Side-chain swaps in a minibinder against an MvaI/BcnI restriction endonuclease domain

The starting design was an 80-residue minibinder whose three helices lay across strands and loops of an MvaI/BcnI restriction endonuclease domain-containing protein from Lactobacillaceae. All structures and effects described here are plausible predictions from a structural model, unconfirmed by experiment.

Target: MENNVYLLQEKLNTINSQPTEFDFGDGKVWYKSHRNGPTGIGKTFEDLLGKKEDNLPLPDFHQIELKAHDQAENSYITLFTKSPNVPRGVNTLLRERYGYKDINSDQKILHTSVTSKMQFNAKSNRYFMIVNDPERESLILRVYTHSRELIKDDFIAEWSYDILKKSLNNKLKTLAVINSSTKVYNKIKYYSYDNIKIIYALSLEQLLAALEDQKLIVDLRLGVYHSGKNLGKTHDHGTGFRIKYNDLLQYAYTENLN

Starting binder: MDLSGFGTTEEELERRLRLEIADGKRQAKKVGGTDYTEEFVQNDAILATDYMLMPLEDVSDDDFDEIFNAALRIYKRMQQ

The predicted pose of the binder on its target:
């Protein structure tokens, strides 16, 4: 871990010791984007890491995850993807019971963002809410009618604390964010790679705090297979646990590097 | 914008997002006066994102985030 952080910082120092590709008058080193579009900031950094401008090895990418991030953006980050584990097969029940017709087919789907606040999905004509239930040691899904009456179903979808802890612990890699800037000159994007922030994986307690504060978004993503032997069966894309970058910084332990 | 690594384009993502938003607005009217809100945009952005990623195998969380955040940027441009 510490050796990888040292290597990453030295690689950034080397990147910032090169001649700038455009002088914006700020003393920073700017690189022309190597790829158009939203992936350019990350691709350009990866290409710079691949140049042999020093004699140091690359960090061990089995232990460290890199993300180039434009400091001016407050983008969503997926912390992990984990479907509800109780009861077995609950995703098909959710899709069939609360799903809505896809605009391109007669098949029911259920895509919905859920927080700790009652949130309406107009396509399903229902309210959805994630509740922390310490007595069950789980997050549970509550569903309400359009008139805000709790639907008492014969099942309750749950994510147990155990699978949440496992999902958080599967992030054994340290997240290293390269805080970056973007400028445009003559319709060409340039990036500067300014500094590194280390973001440690959330604990369950931190995840639950973010949920309680309505900063954590839980996304059901229940589609269908459109071909093959599974045609018409539930295609679970995985339930995403997502947070905005600046909100993540309020809960996670972080460390700034020079 | 180059989304070709995902087998799509920014124009295709915008077209799909517009379809999902239009459907969301229609459904909101049907249920008697629920205004289309930013919460609805997230649902529709997720739908558009999963539609674009549906043909791909081994989609990572970073891949999802990249397309989803692109969809939100497109929405912001559509407002102004």
């Amino acid at each position: 871990m510490e050796n990888n952080v040292y290597l990453l910082q030295e690689k950034l120092n080397t990147i910032n010791s090169q001649p700038t590709e455009f002088d914006f008058g700020d003393g920073k080193v700017w690189y022309k984007s190597h790829r158009n579009g939203p992936t350019g900031i990350g691709k350009t950094f990866e290409d710079l890491l691949g140049k042999k401008e020093d004699n140091l090895p690359l960090p061990d990418f089995h232990q460290i995850e890199l993300k180039a991030h434009d400091q001016a953006e407050n983008s969503y980050i997926t912390l992990f993807t984990k479907s509800p584990n109780v009861p077995r097969g609950v995703n098909t029940l959710l899709r069939e019971r609360y799903g809505y017709k896809d605009i391109n087919s007669d098949q029911k789907i259920l895509h919905t963002s859920v927080t700790s606040k009652m949130q309406f999905n107009a396509k399903s004509n229902r309210y959805f809410m994630i509740v922390n239930d310490p007595e069950r040691e789980s997050l549970i899904l509550r569903v309400y009618t359009h008139s805000r009456e709790l639907i008492k179903d014969d099942f309750i979808a749950e994510w147990s604390y155990d699978i949440l802890k496992k999902s958080l612990n599967n992030k054994l890699k340290t997240l290293a964010v390269i805080n970056s800037s973007t400028k445009v000159y003559n319709k060409i994007k340039y990036y500067s790679y300014d500094n590194i922030k280390i973001i440690y994986a959330l604990s369950l307690e931190q995840l639950l705090a973010a949920l309680e504060d309505q900063k954590l978004i839980v996304d059901l993503r229940l589609g269908v297979y459109h071909s093959g032997k599974n045609l018409g069966k539930t295609h679970d894309h995985g339930t995403g646990f997502r947070i905005k970058y600046n909100d993540l910084l309020q809960y996670a332990y972080t460390e700034n590097l020079n | 914008m180059d989304l070709s690594g995902f087998g799509t384009t920014e124009e295709e993502l915008e077209r799909r997002l517009r379809l999902e938003i239009a459907d969301g607005k229609r459904q909101a009217k049907k249920v008697g006066g629920t205004d289309y809100t930013e919460e609805f945009v997230q649902n529709d952005a997720i739908l558009a994102t999963d539609y674009m990623l549906m043909p791909l195998e081994d989609v990572s969380d970073d891949d999802f985030d990249e397309i989803f955040n692109a969809a939100l940027r497109i929405y912001k441009r559509m407002q102004q």

Helix 1 rested against target loop residues Ile103, Ala122 and Lys123. Helix 2 crossed the target strands bearing His111, Ser113 and Arg221, and helix 3 ran along target Ser75 to Thr78, hydrogen bonding to the backbone there. Each mutant was made from the current lead, initially this design. Residues belong to the binder unless assigned to the target.

1. The first mutant changed isoleucine 46 to glutamate, leucine 47 to asparagine and aspartate 61 to tyrosine. On helix 2, Ile46 had touched target His111, Asp219 and Arg221, and Leu47 target His111 and Lys123. On helix 3, Asp61 had hydrogen bonded to target Thr81. The mutant scored far below the starting design and could not be placed reliably. Losing nonpolar packing while bringing a carboxylate near target Asp219 was a plausible cause, although Tyr61 may have contributed.

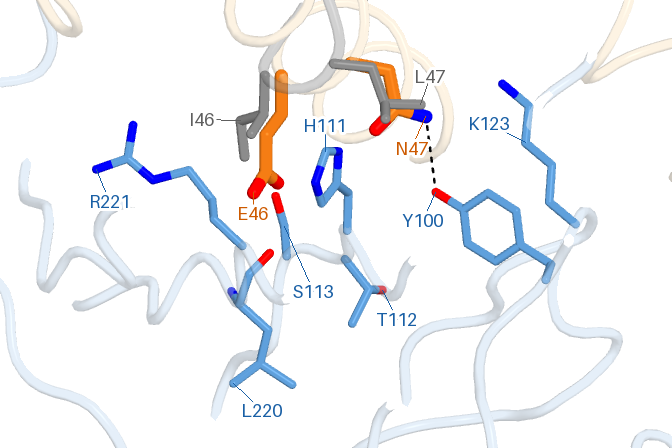
Isoleucine 46 to glutamate and leucine 47 to asparagine near target His111, Lys123 and Arg221, with old side chains gray, new ones orange and target residues blue. Each close-up shows one of several predicted models, with close polar atoms joined by dashes; the text follows the consensus of the predictions, so the two can differ.

2. Helix 3 received swaps of phenylalanine 64 to tyrosine, aspartate 65 to phenylalanine and asparagine 69 to serine. Phe64 had leaned on target Arg221, while Asp65 and Asn69 had hydrogen bonded to the target backbone at Thr78 and Tyr76, respectively. Predicted binding was much worse, with no dependable pose. Phenylalanine cannot replace aspartate's hydrogen bonds and serine has less reach than asparagine, so the helix probably lost its hold on the strand.

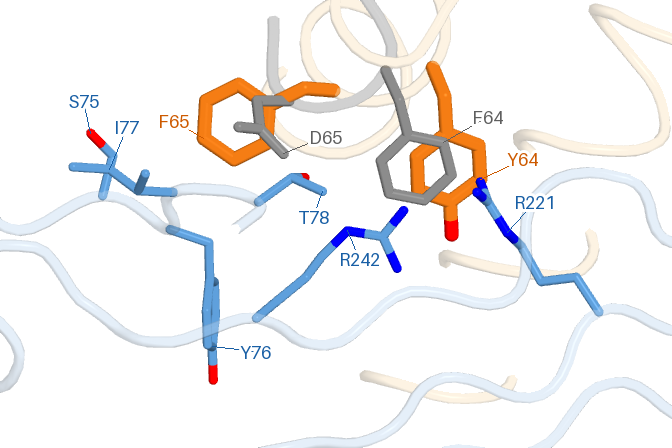
Aspartate 65 to phenylalanine and phenylalanine 64 to tyrosine, beside target Ile77, Thr78 and Arg221.

3. This mutant combined alanine 28 to leucine, aspartate 44 to asparagine and glutamate 66 to aspartate, one on each helix. Ala28 had grazed target Ala122, Asp44 had formed a salt bridge with target Lys123, and Glu66 had touched target Thr39. The swaps were predicted to stabilize the complex, and the mutant became the current lead. Leu28 settled against target Ala122, while Asn44 gave up the salt bridge. Asp66 contacted target Pro38 and Thr39 and, along with Asp62 and Asp65, paired with target Lys67. Fuller packing and the new charge pairs could each have helped.

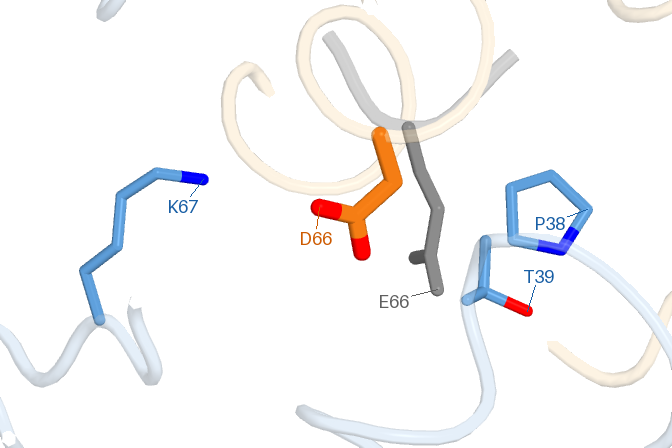
Glutamate 66 to aspartate, with target Pro38, Thr39 and Lys67.

4. Next came leucine 19 to isoleucine, phenylalanine 64 to tyrosine and aspartate 66 to serine. Leu19, on helix 1, had brushed target Ile103, Phe64 had lain against target Arg221 and Arg242, and Asp66 had paired with target Lys67. The mutant scored about level with the current lead and was not kept. Ile19 remained peripheral, Tyr64 added a hydrogen bond to target Arg221, and Ser66 retained the packing without the salt bridge. Either that bridge mattered little or the new bond offset its loss.

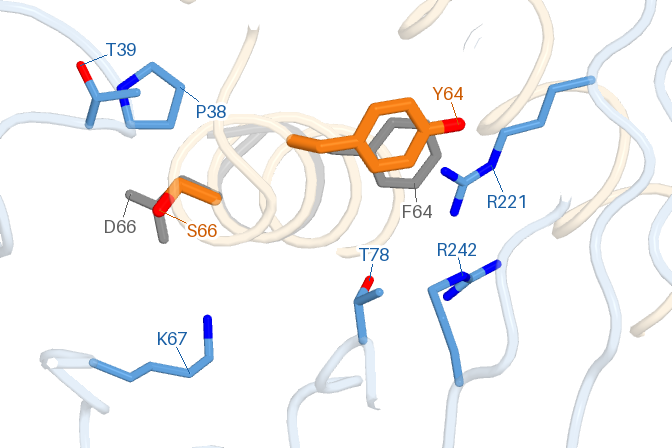
Aspartate 66 to serine and phenylalanine 64 to tyrosine, with target Pro38, Thr39, Lys67 and Arg221.

5. The swaps were leucine 3 to lysine, glutamate 39 to arginine and aspartate 65 to glycine. Leu3 had lacked a lasting contact, Glu39 on helix 2 had touched target Gln119, and Asp65 had engaged target Lys67, Ile77 and Thr78. The mutant was predicted to bind worse. In a shifted pose, Arg39 still met target Gln119, but Gly65 only skimmed target Arg242. Glycine was the likeliest liability, since it removed the carboxylate and tends to loosen helices.

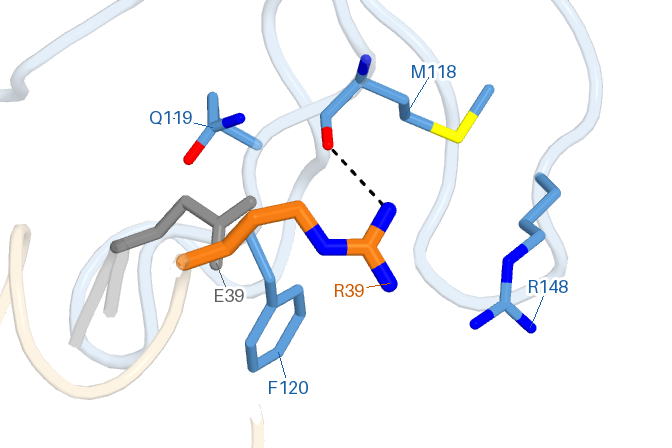
Glutamate 39 to arginine, near target Gln119, Phe120 and Arg148.

6. Glutamine 27 to aspartate accompanied leucine 28 to alanine and aspartate 66 to glutamate. On helix 1, Gln27 had covered target Ala122 and Lys123, and Leu28 target Ala122; Asp66 had paired with target Lys67. Together the swaps were predicted to destabilize the complex. Asp27 formed a salt bridge with target Lys123, but Glu20 lost its own, suggesting a trade with little gain. Ala28 scarcely reached target Ala122, and Glu66 missed target Lys67, apparently undoing the gains of mutant 3.

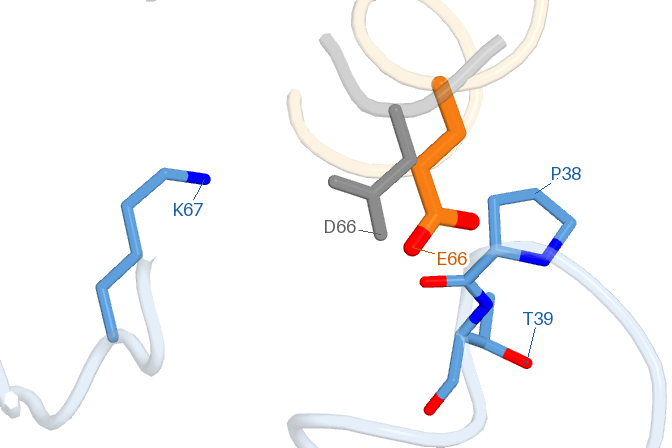
Aspartate 66 to glutamate, beside target Pro38, Thr39 and Lys67.

7. On helix 2, glutamate 38 to valine was paired with asparagine 43 to leucine. Glu38 had made glancing contact with target Tyr76, and Asn43 had hydrogen bonded to the backbone of target Ser113. This mutant scored far below the current lead, and its placement was uncertain. Leucine approximates asparagine in size but lacks the amide, so it may have left a target backbone group without a partner.

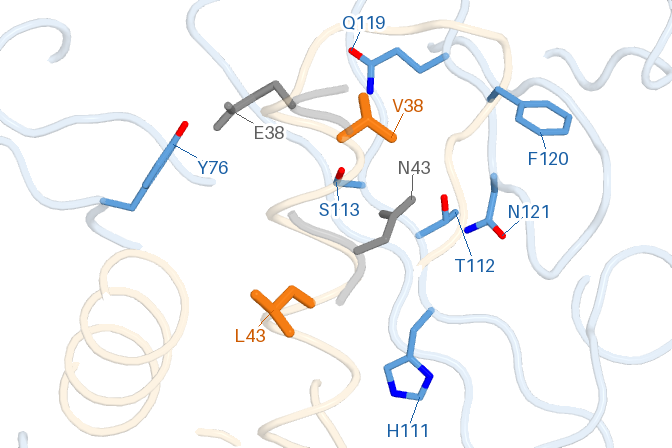
Asparagine 43 to leucine and glutamate 38 to valine, overlaid on the earlier pose near target Tyr76 and Ser113.

8. Two acidic side chains were lengthened, aspartate 23 to glutamate and aspartate 66 to glutamate. Asp23, on helix 1, had touched target Ile103 and paired with target Lys123, as Asp66 had with target Lys67. Computed binding was far worse. The binder shifted, leaving Glu23 without a stable partner, Glu66 without the salt bridge and Leu28 off target Ala122. Because charge was conserved, reach probably mattered, perhaps mainly at position 23, since mutant 4 had tolerated losing the bridge at 66.

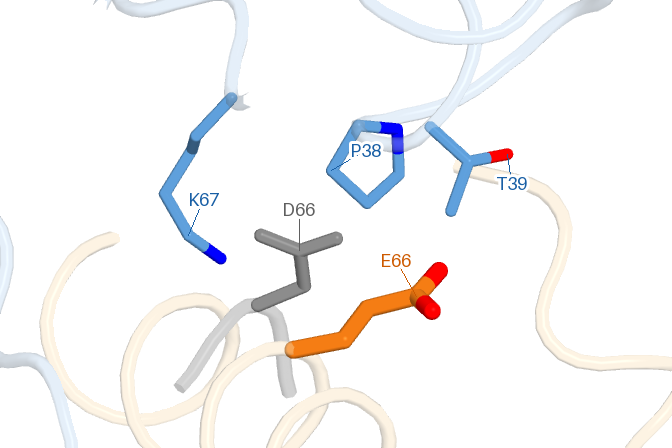
Aspartate 66 to glutamate, shown against target Pro38, Thr39 and Lys67.

9. This mutant carried methionine 1 to glutamate, glutamate 38 to tryptophan and aspartate 50 to threonine. Met1 had made no persistent contact, Glu38 had grazed target Tyr76, and Asp50 on helix 2 had hydrogen bonded to target His111. It scored below the current lead. The pose moved, and although Glu1 paired with target Lys189, neither Trp38 nor Thr50 held a contact. A salt bridge at the chain's tip seemed a poor exchange for the bond to target His111.

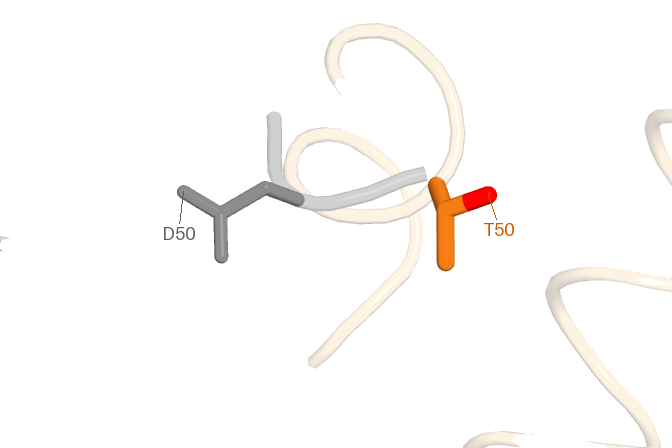
Aspartate 50 to threonine, with the old binder overlaid on the new pose and no target residue near enough to draw.

10. Arginine 16 to serine was combined with asparagine 69 to threonine and arginine 73 to tryptophan. Arg16, on helix 1, had skirted target Ile103 and Asn104. On helix 3, Asn69 had bonded to the backbone of target Tyr76, and Arg73 had paired with target Glu73. The swaps were predicted to destabilize the complex severely, and no reliable pose emerged. Removing both the amide and the positive charge may have released this end of helix 3.

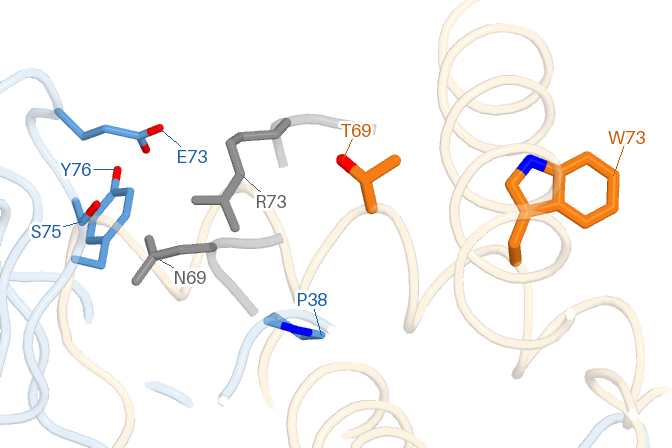
Asparagine 69 to threonine and arginine 73 to tryptophan, overlaid on the earlier pose beside target Glu73, Ser75 and Tyr76.

11. The swaps here were glutamine 27 to leucine, asparagine 43 to proline and aspartate 66 to serine. Gln27 had touched target Ala122 and Lys123, Asn43 the backbone of target Ser113, and Asp66 target Pro38, Thr39 and Lys67. The mutant was predicted to bind much worse. It adopted a different pose, with Leu27 on target Ala122, Pro43 on target Ser113 and Ser66 on target Pro38. Proline was the chief suspect, as it cannot donate a hydrogen bond and distorts helices.

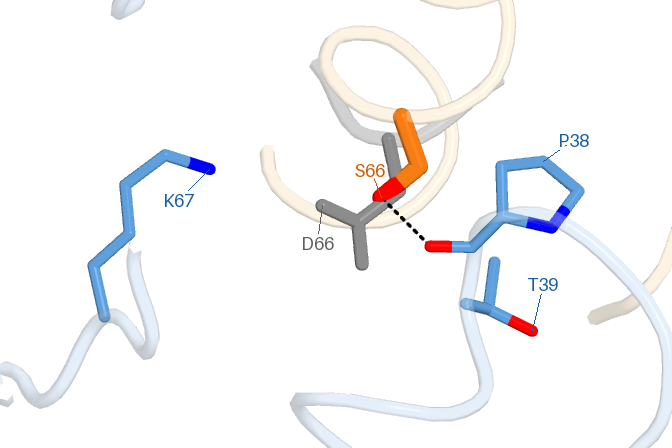
Aspartate 66 to serine, near target Pro38, Thr39 and Lys67.

12. Glutamate 20 to lysine was tested with phenylalanine 64 to leucine. Glu20, on helix 1, had touched target Ile103 and paired with target Lys123, while Phe64 had rested on target Arg221 and Arg242. The pair scored far below the current lead, without a trustworthy placement. Lys20 probably repelled target Lys123, and Leu64 lacked the flat aromatic face that suits arginine, but the effects could not be separated.

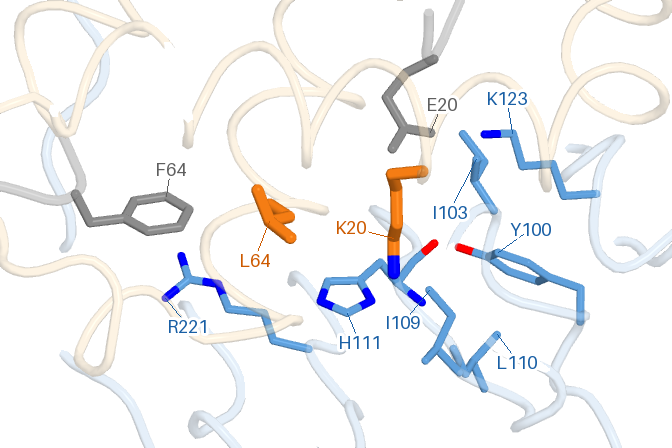
Phenylalanine 64 to leucine and glutamate 20 to lysine, overlaid on the earlier pose with target Ile103, Lys123 and Arg221.

13. Neighbors on helix 1 were swapped, glutamine 27 to leucine and leucine 28 to alanine. Both had contacted target Ala122, and Gln27 also target Lys123. Binding was predicted to weaken. Leu27 touched only target Lys123, Ala28 hardly met target Ala122, and Asp23 lost its packing against target Lys123. As in mutant 6, thinner coverage of target Ala122 was a reasonable explanation.

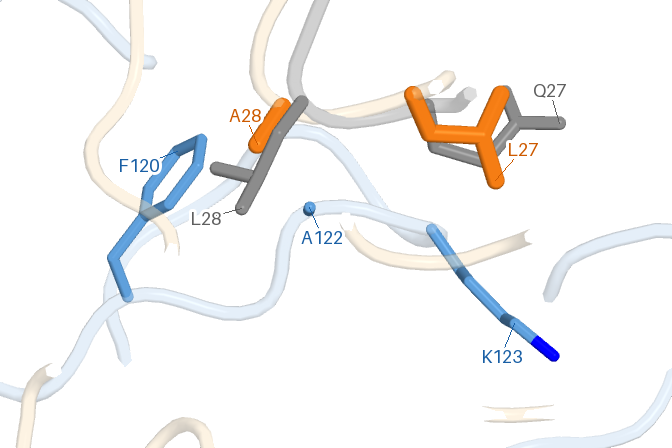
Glutamine 27 to leucine and leucine 28 to alanine, facing target Phe120, Ala122 and Lys123.

14. Helix 3 took aspartate 65 to serine and isoleucine 67 to phenylalanine. Asp65 had bonded to target Thr78 and Lys67, and Ile67 had lain against target Pro38. The mutant was predicted to bind far worse. In the shifted pose, Ser65 kept the hydrogen bonds to target Thr78, but neither it nor Asp62 paired with target Lys67, and Phe67 found no lasting contact. Those hydrogen bonds alone were apparently insufficient; the missing charge, the bulky ring or both may have been responsible.

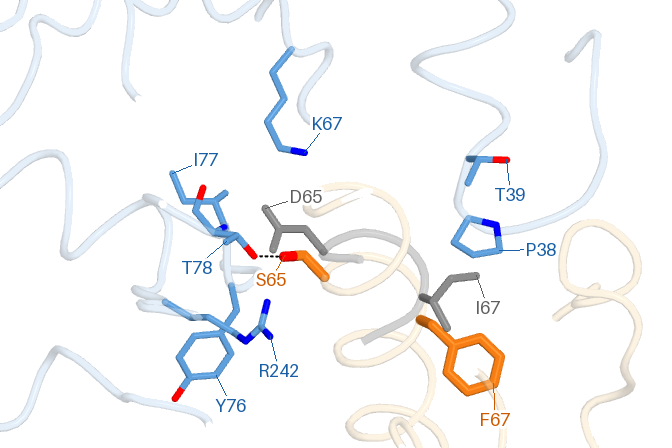
Aspartate 65 to serine and isoleucine 67 to phenylalanine, with target Pro38, Lys67 and Thr78.

15. Farther along helix 3, the swaps were leucine 72 to tyrosine and arginine 73 to lysine. Leu72 had touched target Tyr76, and Arg73 had paired with target Glu73. The mutant scored above the current lead and replaced it. Tyr72 and Lys73 kept the same partners, while Gln42 gained contact with target Ile217 and Val31 left target Asn125. An aromatic ring may fit target Tyr76 better, though such similar contacts did not settle the cause.

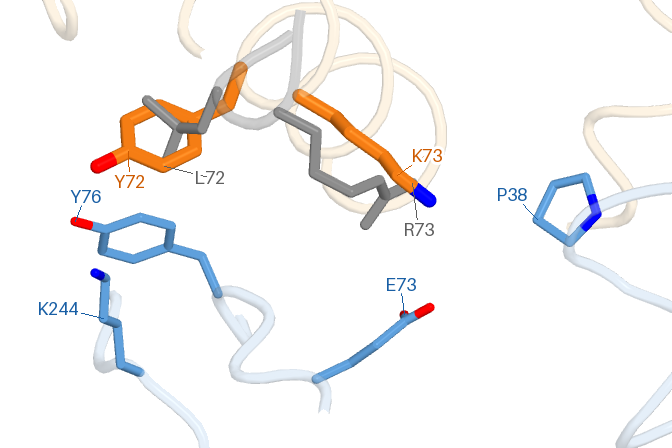
Arginine 73 to lysine and leucine 72 to tyrosine, near target Glu73, Tyr76 and Lys244.

16. Leucine 56 to aspartate was joined by lysine 73 to arginine. Leu56, in the loop before helix 3, had lacked a regular partner, and Lys73 had paired with target Glu73. These swaps were predicted to destabilize the complex. Arg73 kept the salt bridge and Asp56 hydrogen bonded to target His226 and Ser227, but the binder shifted, drawing Arg16 and Asp23 off target Ile103. The new loop contacts may have come at the expense of helix 1.

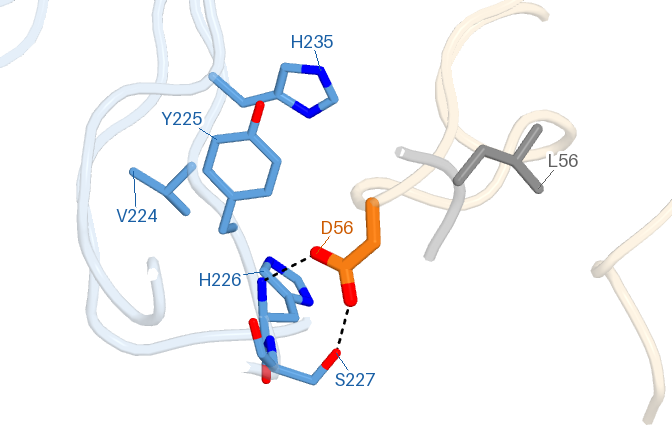
Leucine 56 to aspartate, beside target His226, Ser227 and His235.

Mutant 15 was the best design overall, with a confidently modelled interface and better predicted binding than the start. It carried Leu28, Asn44 and Asp66 from mutant 3, together with Tyr72 and Lys73.

Final binder: MDLSGFGTTEEELERRLRLEIADGKRQLKKVGGTDYTEEFVQNNAILATDYMLMPLEDVSDDDFDDIFNAAYKIYKRMQQ

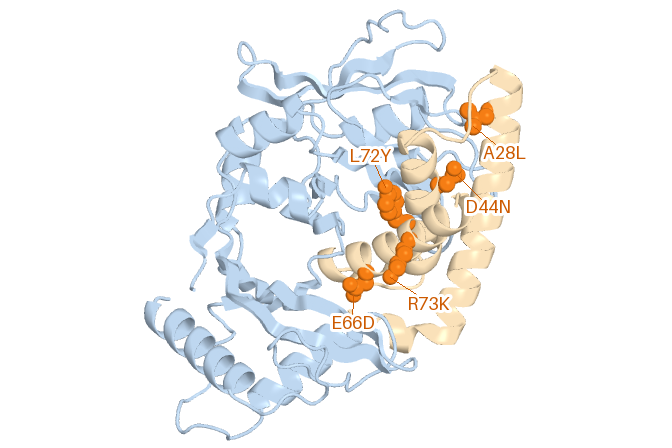
The final complex, with the target pale blue, the binder pale orange and side chains that differ from the start as orange spheres.

The predictions favored keeping all three helices engaged, although no swap was tested alone and each preference is an inference. On helix 1, they favored acidic Glu20 and Asp23 beside target Lys123, with Gln27 and Leu28 covering target Ala122. On helix 2, they favored the Asn43 amide at the backbone of target Ser113, and nonpolar Ile46 and Leu47 plus hydrogen-bonding Asp50 around target His111. On helix 3, they favored Asp65 and Asn69 along the target strand, aromatic rings at 64 and 72 against target Arg221 and Tyr76, and lysine at 73 opposite target Glu73. Position 66 appeared to suit a short polar side chain. The predictions disfavored mutants that removed side chains bonding to the target backbone, made 46 and 47 polar, reversed the charge at 20, lengthened 23, put proline or glycine within an interface helix, or gained peripheral contacts while displacing helix 1.